Engineer: The target is a DUF2344 domain-containing protein from Actinomycetota, with the sequence: MILRLQTTKVGKIRFASHRDIAKVWERSLRRAEIPLVYSEGFSPRPKISFGLALPTGAESECEYLDFHLDDQKYETSNISSIPQVLTKVLPEGITITGMVKMPKKYVSLQQSVTSTTWGIEVKENTKDVQKWKEIVLTSDELIIKRTRKGKQVVDDIRPYIRAIGVEEDVSKTTIKAELKTQPRSLRPSEFLVAAKPNLTMVRLRRLKQFIDTGDSQIGPLDLGDSLDSDLELCSS

The starting nanobody, numbered sequentially like the target, is: DVQLQESGGGLVQAGGSLRLSCAASGSINDFFYAGWWRQAPGKEREFVARIRQDGDADLADSVKGRFTISIDSAENTLALQMNRLKPEDTAVYYCFADVYNQYWGQGTQVTVSS

Predicted starting complex, target first:
């Protein structure tokens, strides 16, 4: 059985790397006595799949992972209690906010997500950020240089930028941005240098992840069956 | 603070049409998202439609092909054109703006009689 979890990553845990978070999940699932299906081979690994990587230091409202439950070793009546059992052993700042049962055949999290939304605190004042936003949204092209596999690549990132909101809160300028993740993920750091003058990131939070099906824009939990209706919080 | 005011609600017979409007205190083209939610008696508030700054729109499955969302930049209004209305569309319709925070209008009643 394949279960998809939605979680937070907030507070001091934000400084744990993607690799550290993977180790946290392996330990937490074992400590919660949740039996996993293991990979075959000489050094079997528990079958856990993580979503899009989150930059170290960023917070998130909506992180995702899939794991393969060995349902031959686990009472079916107890599956709906998995979020409560895991919450007791997860570190502070990782809270399960949703769980669904995935179909046997499905597209991976990394391939299915088409855009994400970000909350970004910047150093620049709100007036200057509003002008910067207008330049970005009215430009036909936004050319950046980046390194890919040791080679400098020139990219137009304008098609990746779907929406920008700007507000001031208690003398802090905050940006909400929807950035595409296909054919590649546009990074918030690349977004902030889309126009001159470049913006300076202070804090970063992933707010939502979206899947564009051509007919609608849905969340990663919408691809599965709900097992606990009280935990479906990260949707449009 | 963004202030939103809906108008255009009312009573209409099934199969009829209504056009809702939402006036905003700030430029709607500056919003992250703009859109419409509705709440029927005894039900939770549900998504109806959303429009992005690039003009791309998302609609709930229950209203696809019947409702159209648009921005009138000259009038600085958000509009919801509702065609082929059904009794199930009866609700209070709320305009919303998403900048960084979300802002809501007070709502306008739409009643579809059979």
């Amino acid at each position: 059985m394949i279960l998809r979890l939605q979680t937070t990553k907030v507070g001091k845990i934000r400084f744990a790397s993607h690799r550290d978070i993977a180790k946290v999940w392996e330990r937490s699932l074992r400590r919660a006595e949740i039996p996993l299906v293991y990979s075959e081979g000489f050094s079997p690994r528990p079958k856990i799949s993580f979503g899009l990587a989150l930059p170290t230091g960023a917070e998130s409202e909506c992180e995702y992972l899939d794991f393969h439950l060995d349902d031959q070793k686990y009472e079916t009546s107890n599956i709906s209690s998995i979020p409560q059992v895991l919450t007791k052993v997860l570190p502070e700042g990782i809270t399960i906010t949703g769980m669904v049962k995935m179909p046997k055949k499905y597209v991976s999290l990394q391939q299915s997500v088409t855009s994400t939304t970000w909350g970004i605190e910047v150093k620049e004042n709100t007036k200057d950020v509003q002008k910067w936003k207008e330049i970005v949204l009215t430009s036909d092209e936004l050319i950046i240089k980046r390194t890919r596999k040791g080679k400098q690549v020139v990219d137009d990132i304008r098609p990746y930028i779907r929406a920008i909101g700007v507000e001031e809160d208690v003398s802090k300028t905050t940006i909400k941005a929807e950035l595409k993740t296909q054919p590649r993920s546009l990074r918030p750091s690349e977004f902030l240098v889309a126009a001159k003058p470049n913006l300076t990131m202070v804090r970063l939070r992933r707010l939502k992840q979206f899947i564009d099906t051509g007919d609608s824009q849905i969340g990663p939990l919408d691809l599965g069956d709900s097992l606990d209706s009280d935990l479906e919080l990260c949707s449009s | 603070d963004v202030q939103l005011q809906e108008s255009g609600g009312g009573l209409v017979q099934a199969g009829g049409s209504l056009r809702l409007s939402c006036a905003a205190s700030g430029s709607i083209n500056d919003f992250f998202y703009a859109g419409w939610w509705r709440q029927a008696p005894g039900k939770e508030r549900e998504f109806v439609a959303r429009i992005r700054q690039d003009g791309d729109a998302d609609l709930a499955d229950s209203v696809k092909g019947r409702f159209t969302i648009s921005i009138d930049s000259a009038e600085n209004t958000l509009a919801l054109q509702m065609n082929r209305l059904k009794p199930e569309d009866t609700a209070v319709y709320y305009c919303f703006a998403d900048v960084y925070n979300q802002y809501w209008g007070q709502g306008t009643q739409v009643t579809v009689s059979s």

Analyst: Every structure and effect here is computed rather than measured, with outcomes resting on a prediction model's score for the interface.

Engineer: What happens with D30S in the binder's CDR1 and V99M in CDR3?

Analyst: The predicted effect is neutral, so the starting sequence remains the working design. Binder residue 30 hydrogen bonds to target K133 through its backbone, which serine does as well as aspartate. Methionine rests against target E167 much as valine does.

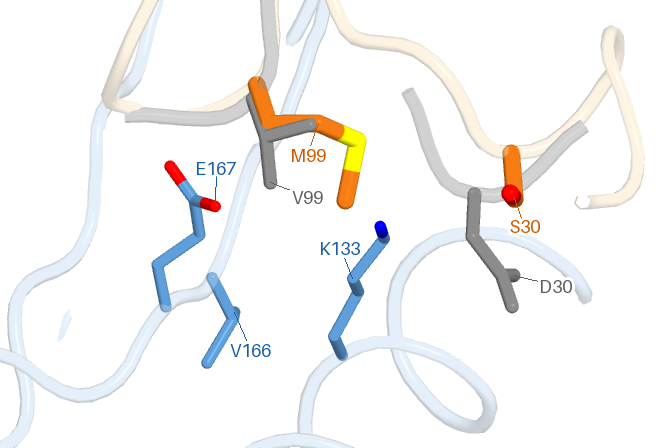
Binder substitutions D30S and V99M with target K133, V166 and E167, showing old side chains in gray, new ones in orange and target residues in blue. In every panel, a dashed line is a polar contact in that particular model; only those that persist from model to model count as bonds in the text.

Engineer: And R50K with R52F, both in CDR2?

Analyst: That design is far inferior by the score and is dropped. In the working design, both arginines hydrogen bond to target Q217, while R52 also forms a salt bridge with target E178 and lies against target R162. Phenylalanine cannot supply those polar bonds, and lysine has a shorter reach. These are plausible costs, but the model finds no reliable binding pose, so the new contacts are unknown.

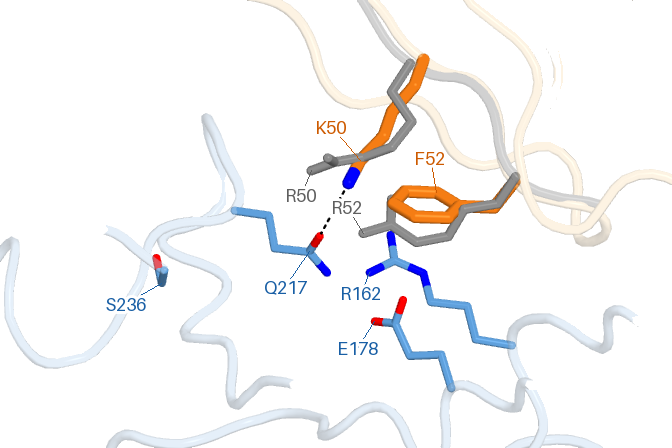
R50K and R52F with target R162, E178 and Q217.

Engineer: What about D30S paired with D54G in CDR2?

Analyst: The predicted effect is positive, and this becomes the working design. S30 keeps the backbone bond to target K133. Glycine gives up D54's salt bridge with target R162, but binder R52 now touches target A163, and binder Q53 touches target L137. Glycine's flexibility may let the loop settle closer, though neither substitution is tested alone.

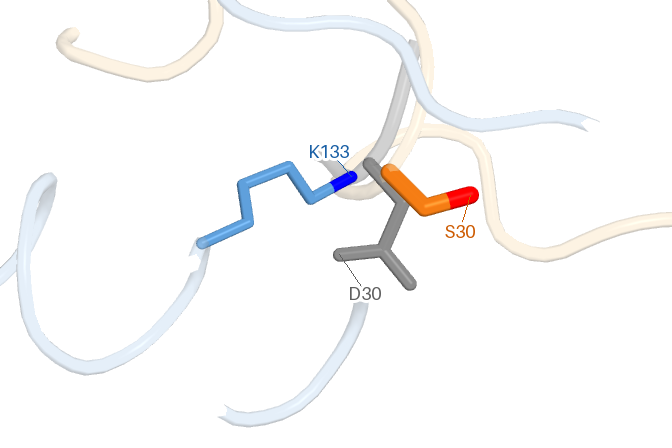
D30S with target K133.

Engineer: How do Y33D in CDR1 and Y100F in CDR3 fare?

Analyst: They are inferior by the score, and neither is kept. Y33 contacts target A163 and hydrogen bonds to target E178, whereas aspartate makes no lasting contact and may be unwelcome near that glutamate. F100 preserves tyrosine's packing on target G119, E167, T174, I175 and K176, but loses the backbone bond to K176. Either change could be responsible.

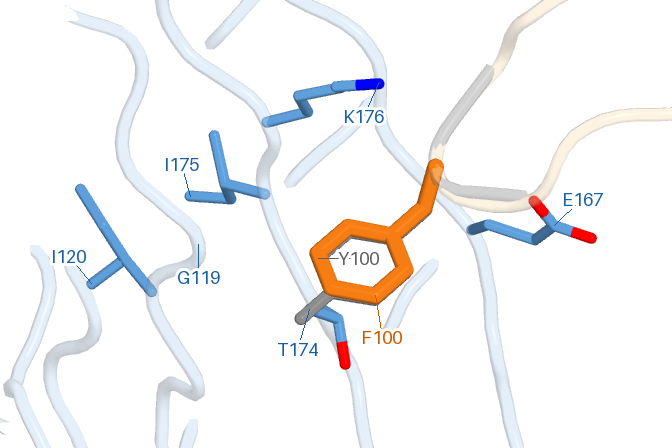
Y100F with target G119, E167, T174, I175 and K176.

Engineer: Suppose we make Y33F together with Q53S in CDR2.

Analyst: This design is superior by the score, so both substitutions carry forward. F33 loses tyrosine's contacts with target A163 and E178. S53 gives up glutamine's packing on target L137 but keeps the hydrogen bond to the backbone of target I164.

CDR1 also finds new partners. The backbones of binder N29 and F31 take over from S30 in bonding to target K133, and S30 pairs backbone to backbone with target V166. Trimming the side chains may let CDR1 fit this strand better.

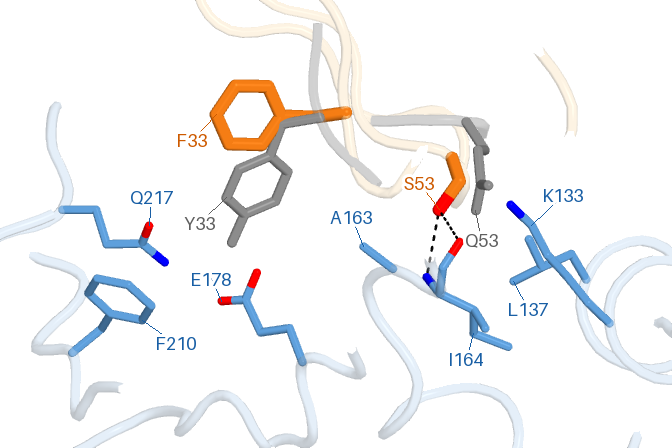
Y33F and Q53S with target K133, L137, A163, I164 and E178.

Engineer: What do R50E in CDR2 and D98S in CDR3 do?

Analyst: Their predicted effect is strongly negative, and the working design stands. E50 loses arginine's hydrogen bond to target Q217. S98 still hydrogen bonds to target K176, but a neutral side chain cannot replace aspartate's salt bridge. Binder F32 also loses touch with target T117. Both charge changes are suspects.

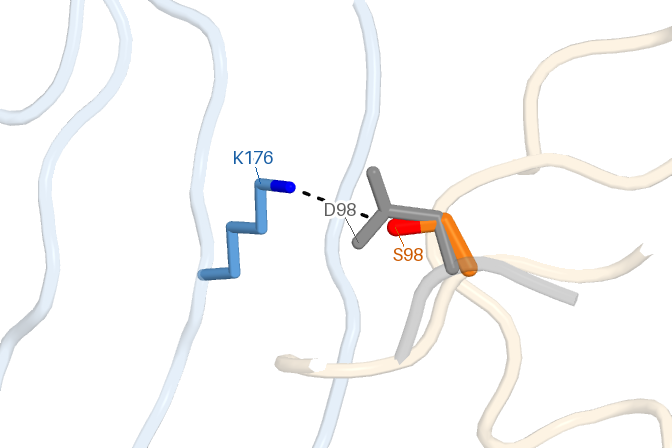
D98S with target K176.

Engineer: And S53Q alongside N101D in CDR3?

Analyst: The pair is far inferior by the score and is set aside. Q53 reaches K133, E134 and L137 on the target, but loses serine's bond to target I164. The backbone pairing between binder G54 and target R162 also goes. D101 keeps its backbone bond to target E167, yet trades asparagine's side-chain hydrogen bond for a negative charge beside that glutamate. Repulsion and a displaced CDR2 could both contribute.

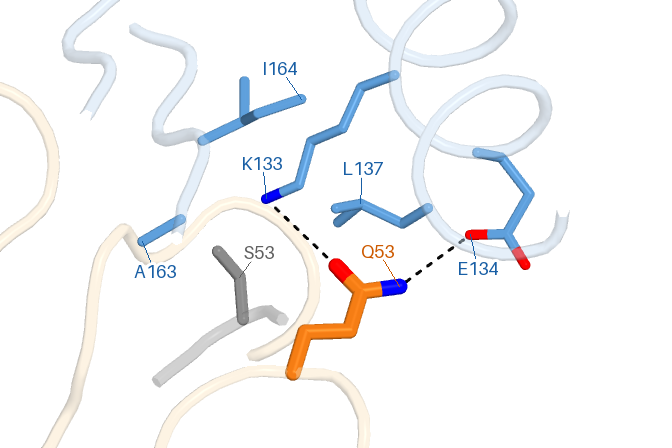
S53Q with target K133, E134, L137, A163 and I164.

Engineer: How does CDR1 take S30M with F31N?

Analyst: The predicted effect is strongly negative, so neither is adopted. In the working design, S30 and F31 use their backbones to bond to target V166 and K133, respectively. The variant has no dependable pose to inspect. Enlarging one side chain while removing the neighboring ring may upset the loop shape behind those bonds.

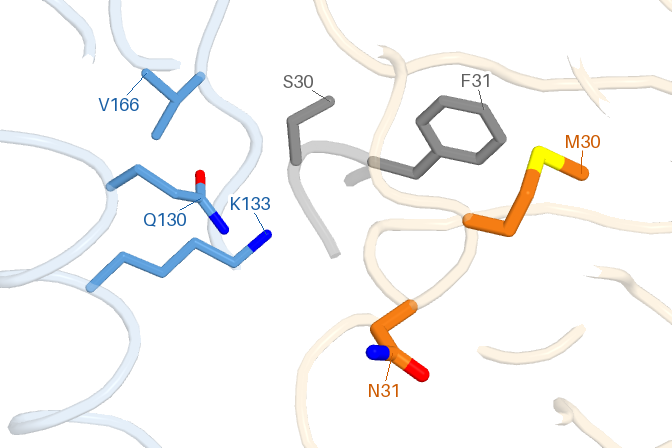
S30M and F31N, laid onto the earlier design's pose, with target Q130, K133 and V166.

Engineer: What about F33A on its own?

Analyst: By the score it is superior, and it joins the working design. Neither phenylalanine nor alanine holds a steady contact with the target. Elsewhere, binder F32 loses its contact with target G165, and binder Y100 loses its backbone bond to target K176, so the contacts don't explain the gain. Small size alone is no guarantee, since aspartate here is part of an inferior pair.

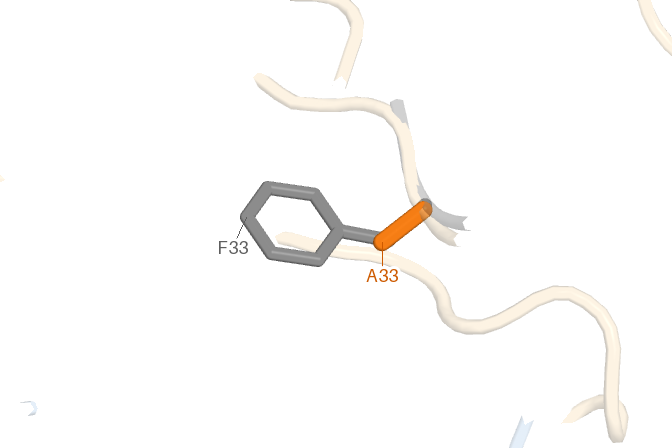
F33A, with no target residue close enough to be drawn.

Engineer: And Q102K in CDR3?

Analyst: The score is essentially unchanged, and Q102 stays. Glutamine only grazes target K176, while lysine brings a positive charge near target K208. The position seems peripheral enough to tolerate that.

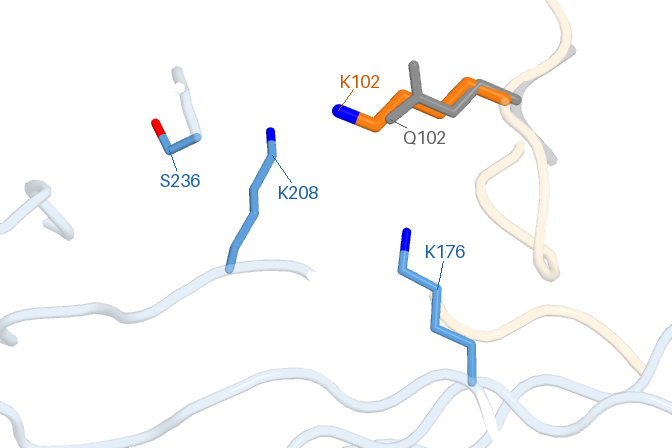
Q102K with target K176 and K208.

Engineer: What comes of N29F with S30D in CDR1?

Analyst: The predicted effect is negative, and the working design is retained. F29 keeps the backbone bond to target K133 and adds packing on target E134. D30 preserves the pairing with target V166, while gaining hydrogen bonds to target Q130 and K133. The contacts don't account for the decline, which shows that a busier interface need not be a better one.

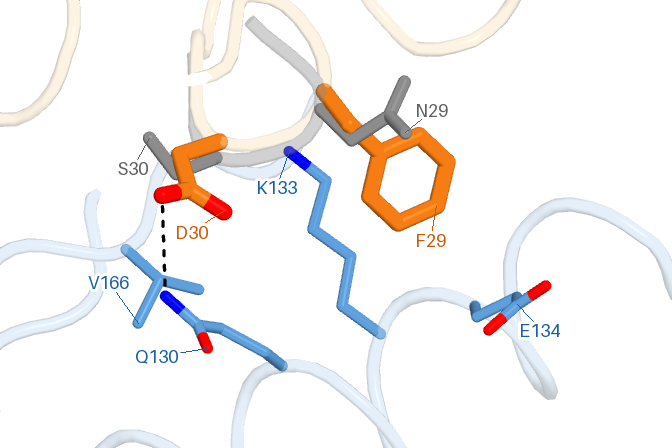
N29F and S30D with target Q130, K133, E134 and V166.

Engineer: And N29S alone?

Analyst: It comes out about level, so N29 remains. Serine makes the same backbone bond to target K133, suggesting that either small polar side chain will do.

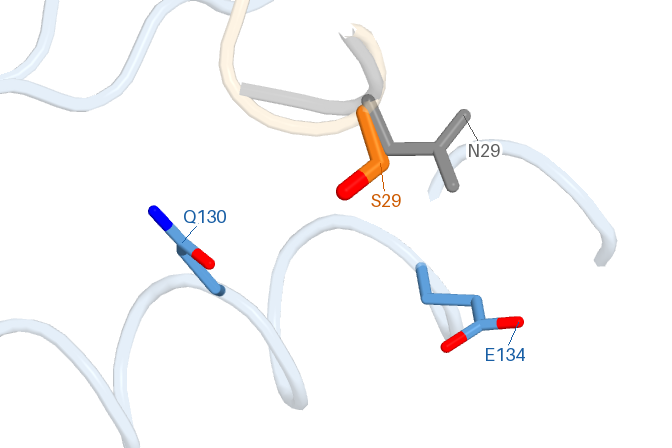
N29S with target Q130 and E134.

Engineer: What does Y103H do in CDR3?

Analyst: That design is inferior by the score, so tyrosine stays. Y103 both lies against target E167 and hydrogen bonds to it, while the shorter histidine makes no stable contact. Binder N101 also loses its bonds to E167, although binder Y100 regains its backbone bond to target K176. Tyrosine's reach probably helps hold the loop around the glutamate.

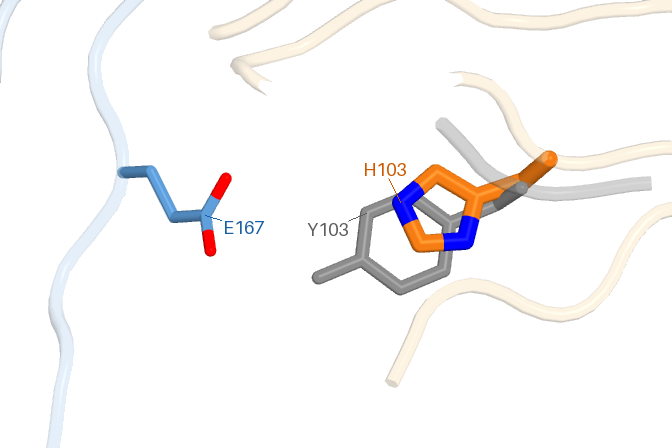
Y103H with target E167.

Engineer: And Y100W, also in CDR3?

Analyst: A large negative effect is predicted, and the substitution is discarded. Tryptophan keeps the packing on target G119, E167, T174 and K176 and extends to target L207. However, its backbone bond to E167 disappears, as do the contacts that binder V99 and N101 make with that residue. The larger ring seems to push CDR3 out of position.

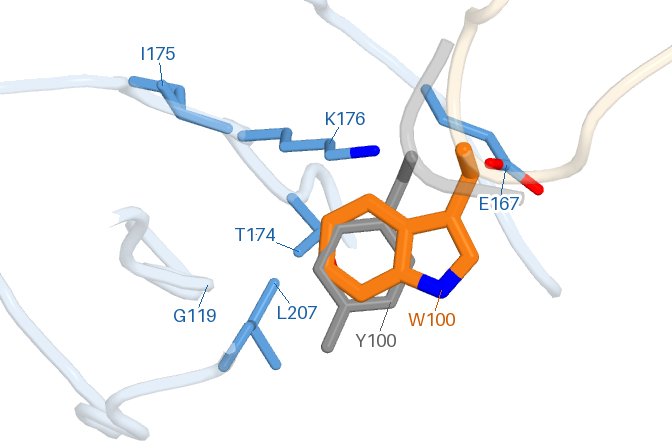
Y100W with target G119, E167, T174, K176 and L207.

Engineer: Which design is best overall?

Analyst: The one carrying D30S, Y33A, Q53S and D54G. It is far superior to the start by the score, and its interface is predicted with confidence. Its sequence is: DVQLQESGGGLVQAGGSLRLSCAASGSINSFFAAGWWRQAPGKEREFVARIRSGGDADLADSVKGRFTISIDSAENTLALQMNRLKPEDTAVYYCFADVYNQYWGQGTQVTVSS

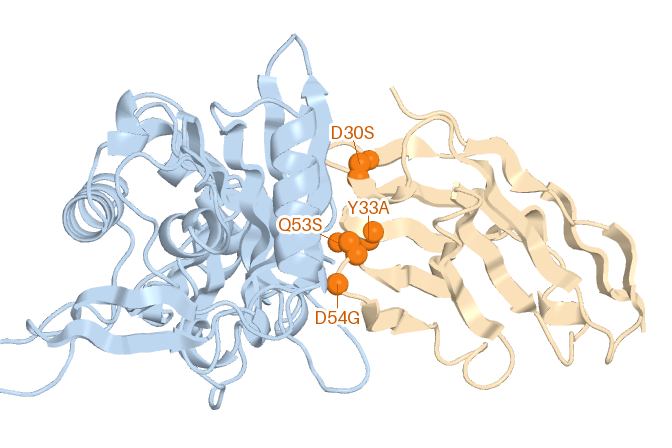
The whole final complex, with the target in pale blue, the binder in pale orange and side chains that differ from the start as orange spheres.

Engineer: So what does this target want from a binder?

Analyst: The predictions favor close contact with its strands, with polar groups matched to the exposed charges. Binder F32 lays an aromatic ring across target T117, A163, I164, K176, A177 and E178, though it is never varied. Y100 supplies another ring, for which tyrosine is preferred to tryptophan.

Around target E167, the predictions favor the neutral hydrogen bond donors N101 and Y103 on the binder. Binder D98 pairs with target K176, R52 with target E178, and D56 with target R162. R50 is also worth retaining, although it has no final contact and is only changed in pairs.

The favored binder has small residues at 30, 33, 53 and 54, with backbone bonds from CDR1 to target K133 and V166 and from CDR2 to target R162. Only alanine at 33 shows its benefit in isolation. Binder positions 29, 99 and 102 tolerate some change.

The predictions argue against extra bulk at 100 and histidine at 103. Less certainly, they disfavor a negative charge beside target E167, removing the charged partners of target K176 and E178, and enlarging residues 29 or 30 merely to add contacts.